Q: What chemical problem does this site on a Gordonia DNA-binding protein pose?

A: It is rich in arginine and lysine, with glutamates, prolines and tyrosines among them. A binder has to cover the nonpolar patches without burying charges unpaired. Every structure and binding outcome here is computed, not measured.

Q: The target is: MTQTRKTATISLSEVRAMCEREAVVELRPALRIFGISEPTGYRMAKYCPDQLPFKVLRVGSRYKVPTASLLAALDIPAADADRQLTA

The starting minibinder is: SEEIERAREFASEFIRELKRLKRPLSIEEFDRIWESVREEVFPDPGLFLLPGSAEASEMQDEIGEIAADFPDSGDPDELERFRARLRRVLS

In silico complex, binder last:
Amino acid sequence: MTQTRKTATISLSEVRAMCEREAVVELRPALRIFGISEPTGYRMAKYCPDQLPFKVLRVGSRYKVPTASLLAALDIPAADADRQLTA
Amino acid sequence: SEEIERAREFASEFIRELKRLKRPLSIEEFDRIWESVREEVFPDPGLFLLPGSAEASEMQDEIGEIAADFPDSGDPDELERFRARLRRVLS
């Protein structure tokens, strides 16, 4: 089947599903969501992490992004089971 | 696993592109080639958001960390060290 979408198209529901599943996510998906190229994004994470729109944690040789920081950078409410909005 | 094989395919394709080029690349050209090859290997952004294993994720971070240090100086020794680092991820 011929794909008609571009690599920059990531739905809000995909982002929420990822963030609901994990307290942290990998750096590559976070870069993709913001349309930041891998070389630029890893360069920032390695040398200038404060220039990224989200926080990056280095755990050993791994790069992680707290999902709360990712959602805040996208101006999305913290969680779907958002505490007490309906209670 | 498929995710590891895809990461190796990406690195292999990228090394091949670098070997075809006989001149220094600007950071912008490097980014463009990188993203073009990545897009060819991983055309579905949904798949991109669903990493398979911790091993695959570690390999992807290693590849990205290598990319962070791309030498745009034009120095052949620096470029060969860059290619050798990327080749090591393939093995």

Each variant is compared with the template, the best binder so far. Is p.Asp31Glu/p.Glu65Phe/p.Ala67Val/p.Ala68Glu a gain, a loss or a wash?

A: A large predicted loss. In the template, Asp31 in helix 2 hydrogen-bonds to target Ser37 and Thr40. In helix 4, Glu65 pairs with target Arg58, and the alanines fit against target Pro39, Tyr42 and Arg43. Larger side chains may crowd this face, but the variant cannot be placed reliably.

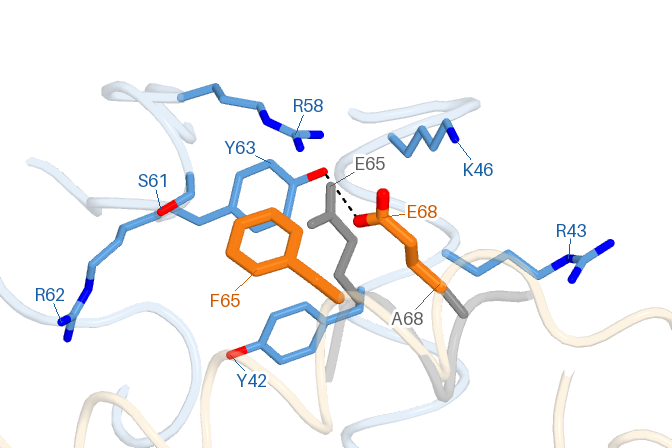
Substitutions p.Ala68Glu/p.Glu65Phe, with old side chains gray, new ones orange, and target residues including Tyr42, Arg43 and Arg58 blue. Only one of the repeated predictions is pictured each time, with dashes for its possible hydrogen bonds; a bond that most other predictions lack is treated as absent in the text.

Q: Is p.Pro45Met/p.Glu58Trp/p.Gln60Leu/p.Asp61Ser likely to strengthen binding?

A: No, it is predicted to weaken it. Binder Asp61 in helix 4 hydrogen-bonds to target Tyr42 and the Tyr63 backbone, whereas serine bonds to target Arg62. Met45 trades target Thr7 for Arg32, while Trp58 and Leu60 keep their predecessors' partners. The binder shifts and loses its salt bridge to target Glu38, which may contribute.

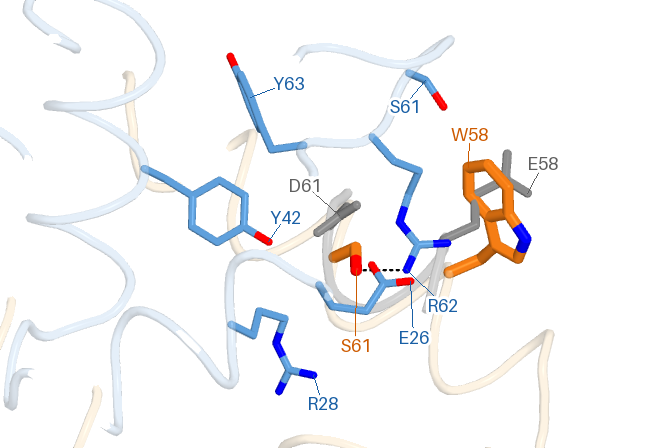
Substitutions p.Asp61Ser/p.Glu58Trp with target Tyr42, Arg62 and Tyr63.

Q: How is binding affected by p.Pro43Thr/p.Asp61Pro?

A: Very negatively in the prediction, with no trustworthy pose. The binder's loop residue Pro43 only grazes target Arg5, so position 61 is the likelier cause: proline cannot make aspartate's hydrogen bonds and tends to disrupt helices.

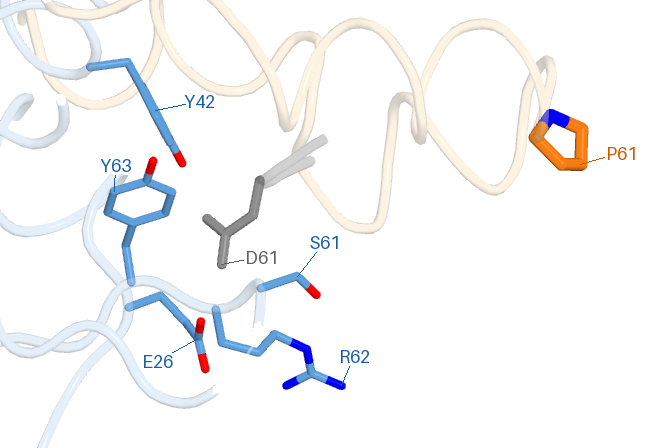
Substitution p.Asp61Pro, overlaid on the template's pose, with target Tyr42 and Tyr63.

Q: I'm curious whether p.Glu35Gln/p.Asp61Glu holds the target more firmly than the template does.

A: No, less firmly, as modelled. Binder Glu61 keeps aspartate's hydrogen bonds, but Gln35 in helix 2 loses a bond to the backbone of target Glu38. That loss, or the strain of fitting a longer acid at 61, could be responsible.

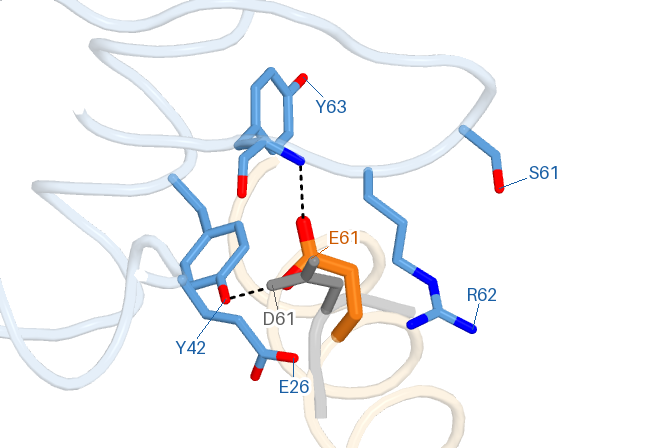
Substitution p.Asp61Glu with target Tyr42, Arg62 and Tyr63.

Q: How would binding shift if the binder took on p.Ile27Phe/p.Gly46Asp?

A: It is expected to strengthen, and this becomes the template. Ile27 in helix 2 only brushes target Arg43, while phenylalanine covers target Pro39, Thr40 and Arg43. Asp46 in helix 3 just reaches target Thr7, and binder Asp72 gains a salt bridge to target Arg43. The broad ring plausibly helps, though neither substitution is tested alone.

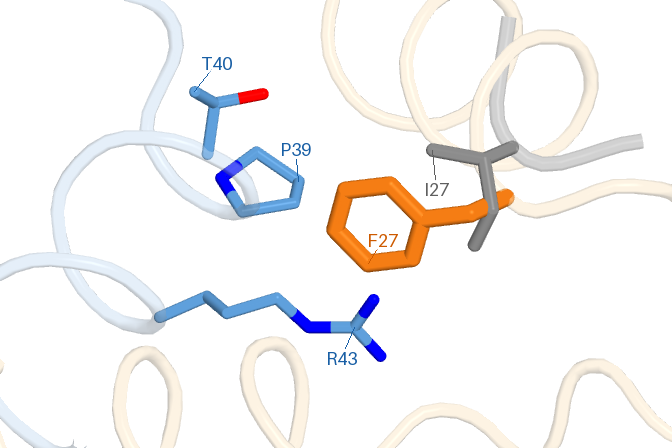
Substitution p.Ile27Phe with target Pro39, Thr40 and Arg43.

Q: A quick check on p.Ser57Asp/p.Glu58Arg: gain, loss or wash?

A: A predicted wash, so the template stays. In helix 4, Asp57 brings negative charge beside target Glu26, and Arg58 lies against target Arg62 as glutamate does. Salt bridges to target Glu38 and Arg43 disappear, so the contacts do not explain the tolerance.

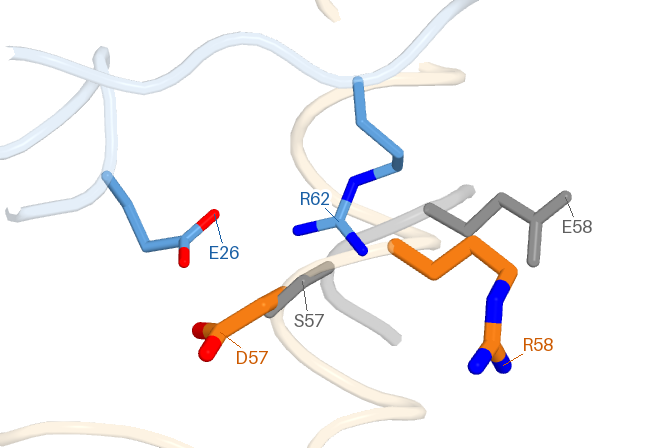
Substitutions p.Ser57Asp/p.Glu58Arg with target Glu26 and Arg62.

Q: Is p.Phe42Tyr/p.Gln60Leu/p.Glu65Thr/p.Phe82Ala likely to strengthen binding?

A: No, the prediction is weaker binding. Binder Leu60 rests on target Arg28, and Thr65 keeps a hydrogen bond to target Tyr63 but gives up the salt bridge to target Arg58. The binder moves, shedding hydrogen bonds from helix 2. Its Tyr42 and Ala82 make no lasting target contact, though removing the ring at 82 might loosen the fold.

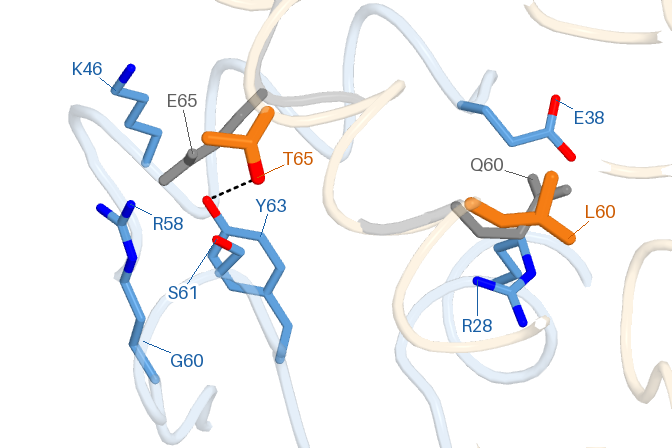
Substitutions p.Glu65Thr/p.Gln60Leu with target Arg28, Arg58 and Tyr63.

Q: How is binding affected by p.Phe27Leu/p.Arg38His?

A: Negatively, by the computation. Binder Leu27 keeps target Arg43 but uncovers Pro39 and Thr40. His38 in helix 2 hydrogen-bonds to target Arg28, replacing arginine's salt bridge to target Glu38. The result fits a need for the ring at 27 without proving it.

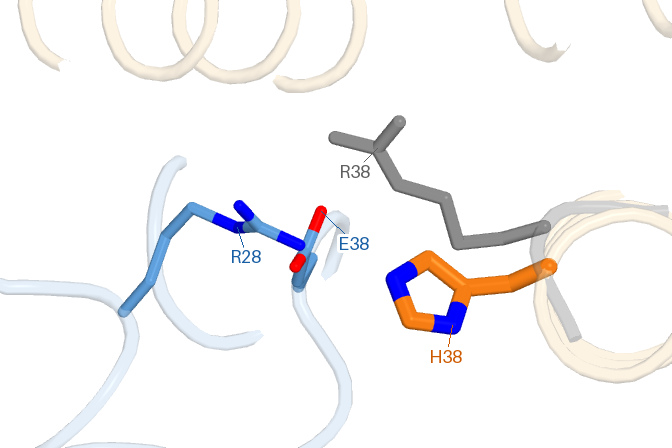
Substitution p.Arg38His with target Arg28 and Glu38.

Q: Does p.Glu35Leu/p.Asp44His/p.Phe48His/p.Asp61Tyr leave the target more firmly bound?

A: No, far less firmly in the model. Phe48 in helix 3 sits among target Ile10, Met18 and Ile33, a nonpolar patch that histidine abandons. Binder Tyr61 loses the hydrogen bonds to target Tyr42 and Tyr63, Leu35 loses the one to target Glu38, and His44 only skims the surface. Several losses probably add up.

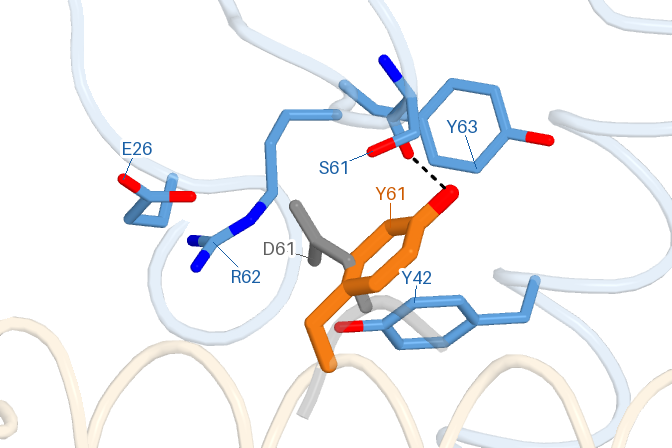
Substitution p.Asp61Tyr with target Tyr42, Ser61, Arg62 and Tyr63.

Q: How would binding shift with p.Arg38Leu/p.Asp72Ser?

A: It is not expected to shift, and the template stands. Binder Leu38 touches target Glu38 without pairing charges, and Ser72 in a loop lets go of target Arg43. Both salt bridges seem dispensable here, perhaps because water competes for them.

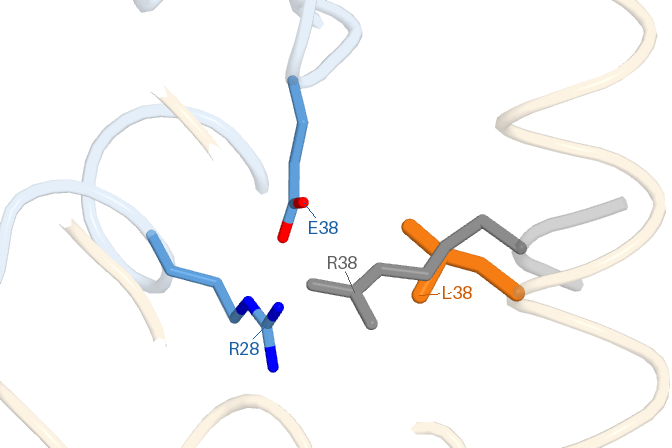
Substitution p.Arg38Leu with target Arg28 and Glu38.

Q: And p.Arg38Lys/p.Leu49Ser/p.Gln60Leu/p.Glu65Gln: gain, loss or wash?

A: A predicted gain, and all four enter the template. Binder Lys38 keeps the bridge to target Glu38, Ser49 makes light contact, and Leu60 lies along target Arg28. Gln65 exchanges a salt bridge for contact with target Tyr42 and a bond to the target's Ser61 backbone. The binder resettles, bringing Asp46 to target Arg32 and Phe48 to target Arg28 and Glu38. Leu60 also occurs in losing variants, so the combination probably matters.

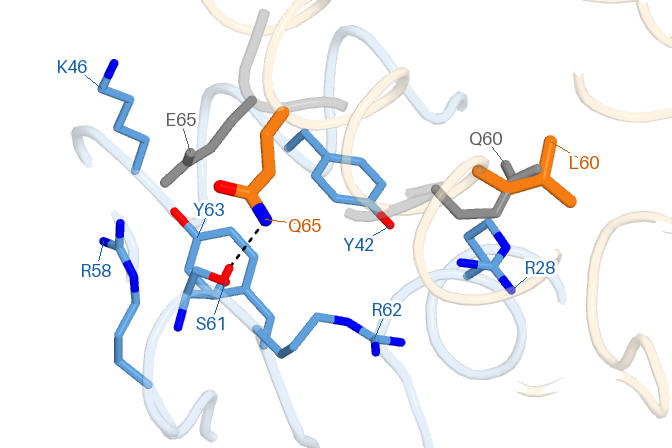
Substitutions p.Glu65Gln/p.Gln60Leu with target Arg28, Tyr42, Ser61 and Tyr63.

Q: Is p.Asp31Asn/p.Pro51Gln likely to strengthen binding?

A: No, it is predicted to be neutral and is not kept. Binder Asn31 retains the hydrogen bond to target Ser37 and adds one to Thr40, suggesting these hydroxyls need no charged partner. Loop position 51 loses only a glancing contact with target Arg28.

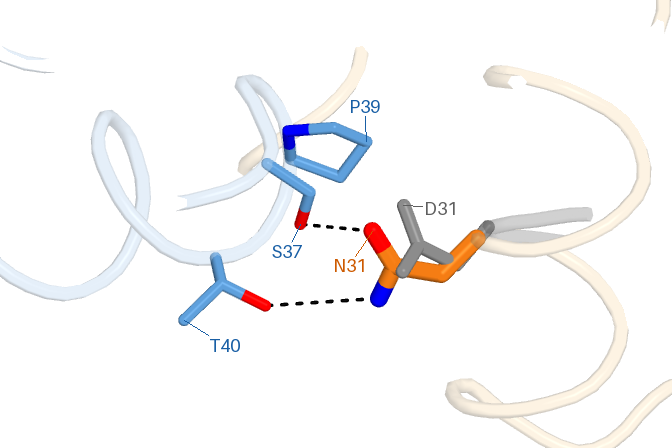
Substitution p.Asp31Asn with target Ser37, Pro39 and Thr40.

Q: How is binding affected by p.Glu35Asp/p.Leu60Ala?

A: Negatively, as computed. Binder Asp35 still places an acid near target Glu38, Ala60 still touches target Arg28, and Pro45 leaves target Arg32. Alanine may cover less of the arginine's hydrocarbon stem than leucine, but the contacts do not settle the cause.

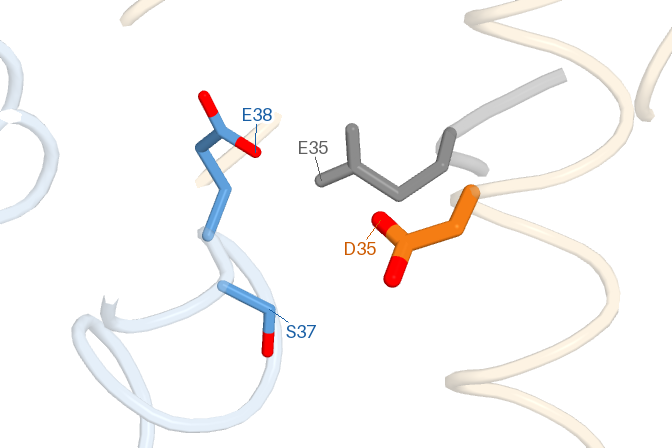
Substitution p.Glu35Asp with target Ser37 and Glu38.

Q: I wonder whether p.Glu35Arg/p.Gly64Lys holds the target more firmly.

A: No, the modelled hold is far weaker. Binder Arg35 finds no steady partner. Gly64 in helix 4 hardly meets target Tyr42, whereas lysine presses against it and target Glu38, and binder Phe48 loses target Arg28. Despite its suitable charge, lysine may be too bulky here.

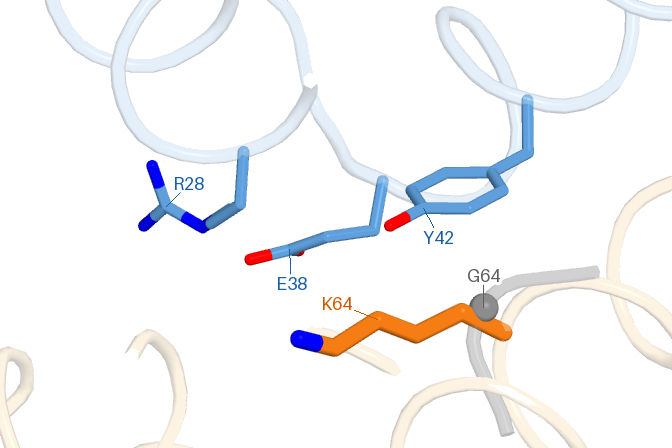
Substitution p.Gly64Lys with target Arg28, Glu38 and Tyr42.

Q: How would binding shift if the binder took on p.Phe48Lys/p.Asp72Phe?

A: It is expected to weaken sharply. Binder Lys48 loses phenylalanine's contacts with target Arg28 and Glu38, and Asp46 parts from target Arg32. Phe72 touches target Arg43 without a salt bridge. Since that bridge appears dispensable earlier, putting a cation at 48, near arginines, is the likelier problem.

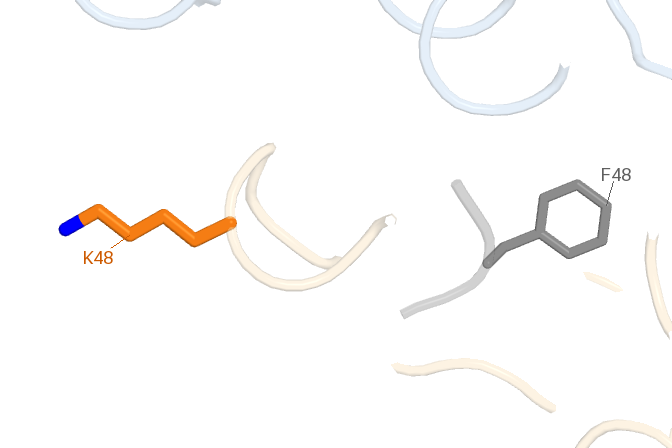
Substitution p.Phe48Lys, with the old binder overlaid on the new pose and no target residue near enough to draw.

Q: A quick check on p.Phe14Leu/p.Glu58Arg: gain, loss or wash?

A: A computed gain, and both join the template. Leu14 in helix 1, like phenylalanine, has no steady target contact. Binder Arg58 stays against target Arg62 but forfeits glutamate's salt bridge. The contacts do not explain the gain; since Arg58 also appears in a neutral variant, an effect of Leu14 within the binder is possible.

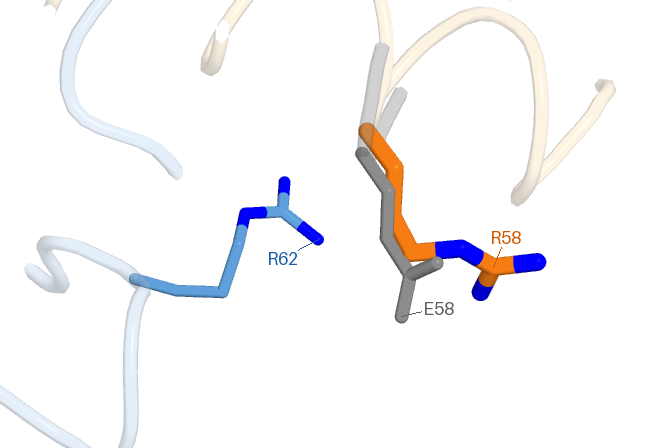
Substitution p.Glu58Arg with target Arg62.

Q: Is p.Asp31Tyr/p.Lys38Arg/p.Ser49Trp/p.Gln65Leu likely to strengthen binding?

A: No, predicted binding is much weaker. Binder Tyr31 loses the bonds to target Ser37 and Thr40, Leu65 those to target Arg58 and Ser61, and Arg38 the bridge to target Glu38. Trp49 spreads over target Arg28, Arg32 and Glu38, while binder Trp34 loses its hydrogen bond. Added bulk apparently cannot replace this polar network.

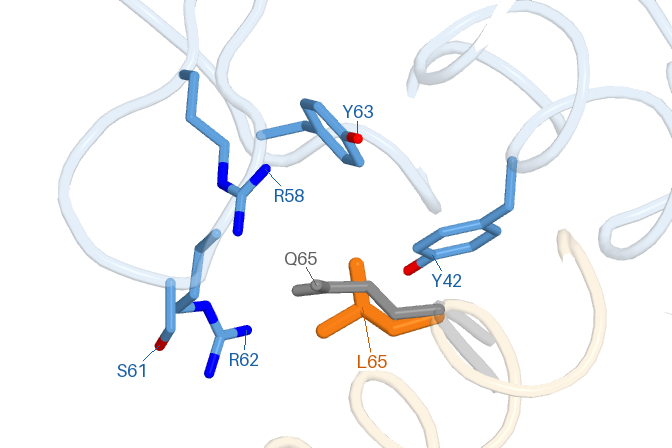
Substitution p.Gln65Leu with target Tyr42, Arg58, Ser61 and Tyr63.

Q: How is binding affected by p.Arg23Pro/p.Asp31Val/p.Gly64Ala/p.Gln65Thr?

A: Hardly at all in the prediction, so the template stays. Binder Pro23 is in a loop off the interface. Val31 gives up hydrogen bonds but meets target Pro39, Thr65 loses glutamine's bonds, and Ala64 settles against target Tyr42. Compact nonpolar contacts may offset the polar losses.

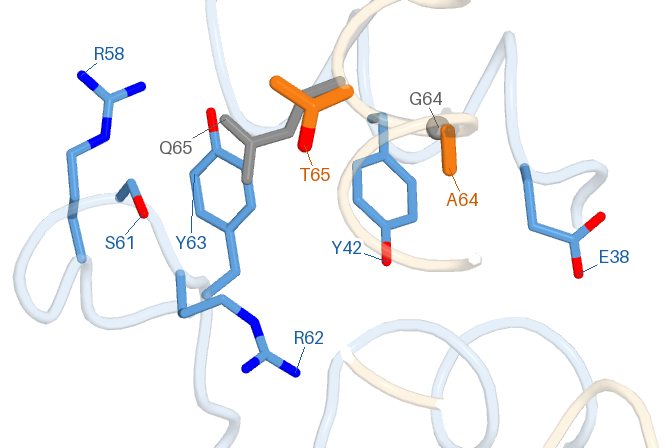
Substitutions p.Gln65Thr/p.Gly64Ala with target Tyr42, Arg58 and Tyr63.

Q: Which design comes out best overall?

A: The one carrying p.Phe14Leu/p.Ile27Phe/p.Arg38Lys/p.Gly46Asp/p.Leu49Ser/p.Glu58Arg/p.Gln60Leu/p.Glu65Gln. It is predicted to bind far better than the start, with a confidently modelled interface.

Its sequence is: SEEIERAREFASELIRELKRLKRPLSFEEFDRIWESVKEEVFPDPDLFSLPGSAEASRMLDEIGQIAADFPDSGDPDELERFRARLRRVLS

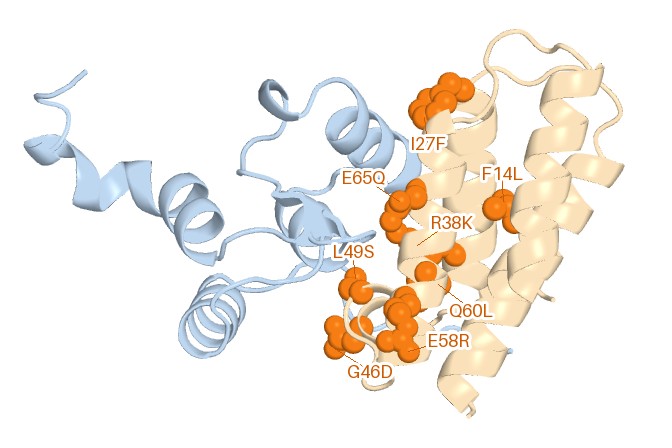
The final complex, with the target pale blue, the binder pale orange and side chains that differ from the start as orange spheres.

Q: What does this target want from a binder?

A: The predictions favor nonpolar cover edged with polar partners, though grouped substitutions make each preference an inference. In binder helix 2, that means aromatic Phe27, Phe30 and Trp34 around target Pro39. Target Arg28 is covered by binder Phe48 and Leu60. At the target's Tyr42 and Tyr63, the favored binder residues are Asp61 and Gln65, and every variant replacing Asp61 fares worse. Binder acids at 44, 46, 69 and 72 meet the surrounding positive charges, although the salt bridges from 72 and from the base at 38 appear optional.

The predictions also favor small side chains at binder positions 64, 67 and 68, a compact one at 31, and keeping Glu35, whose replacements all occur in losing variants. They argue against proline within helix 4, histidine or lysine at 48, and trading several hydrogen bonds for bulky hydrophobic groups at once.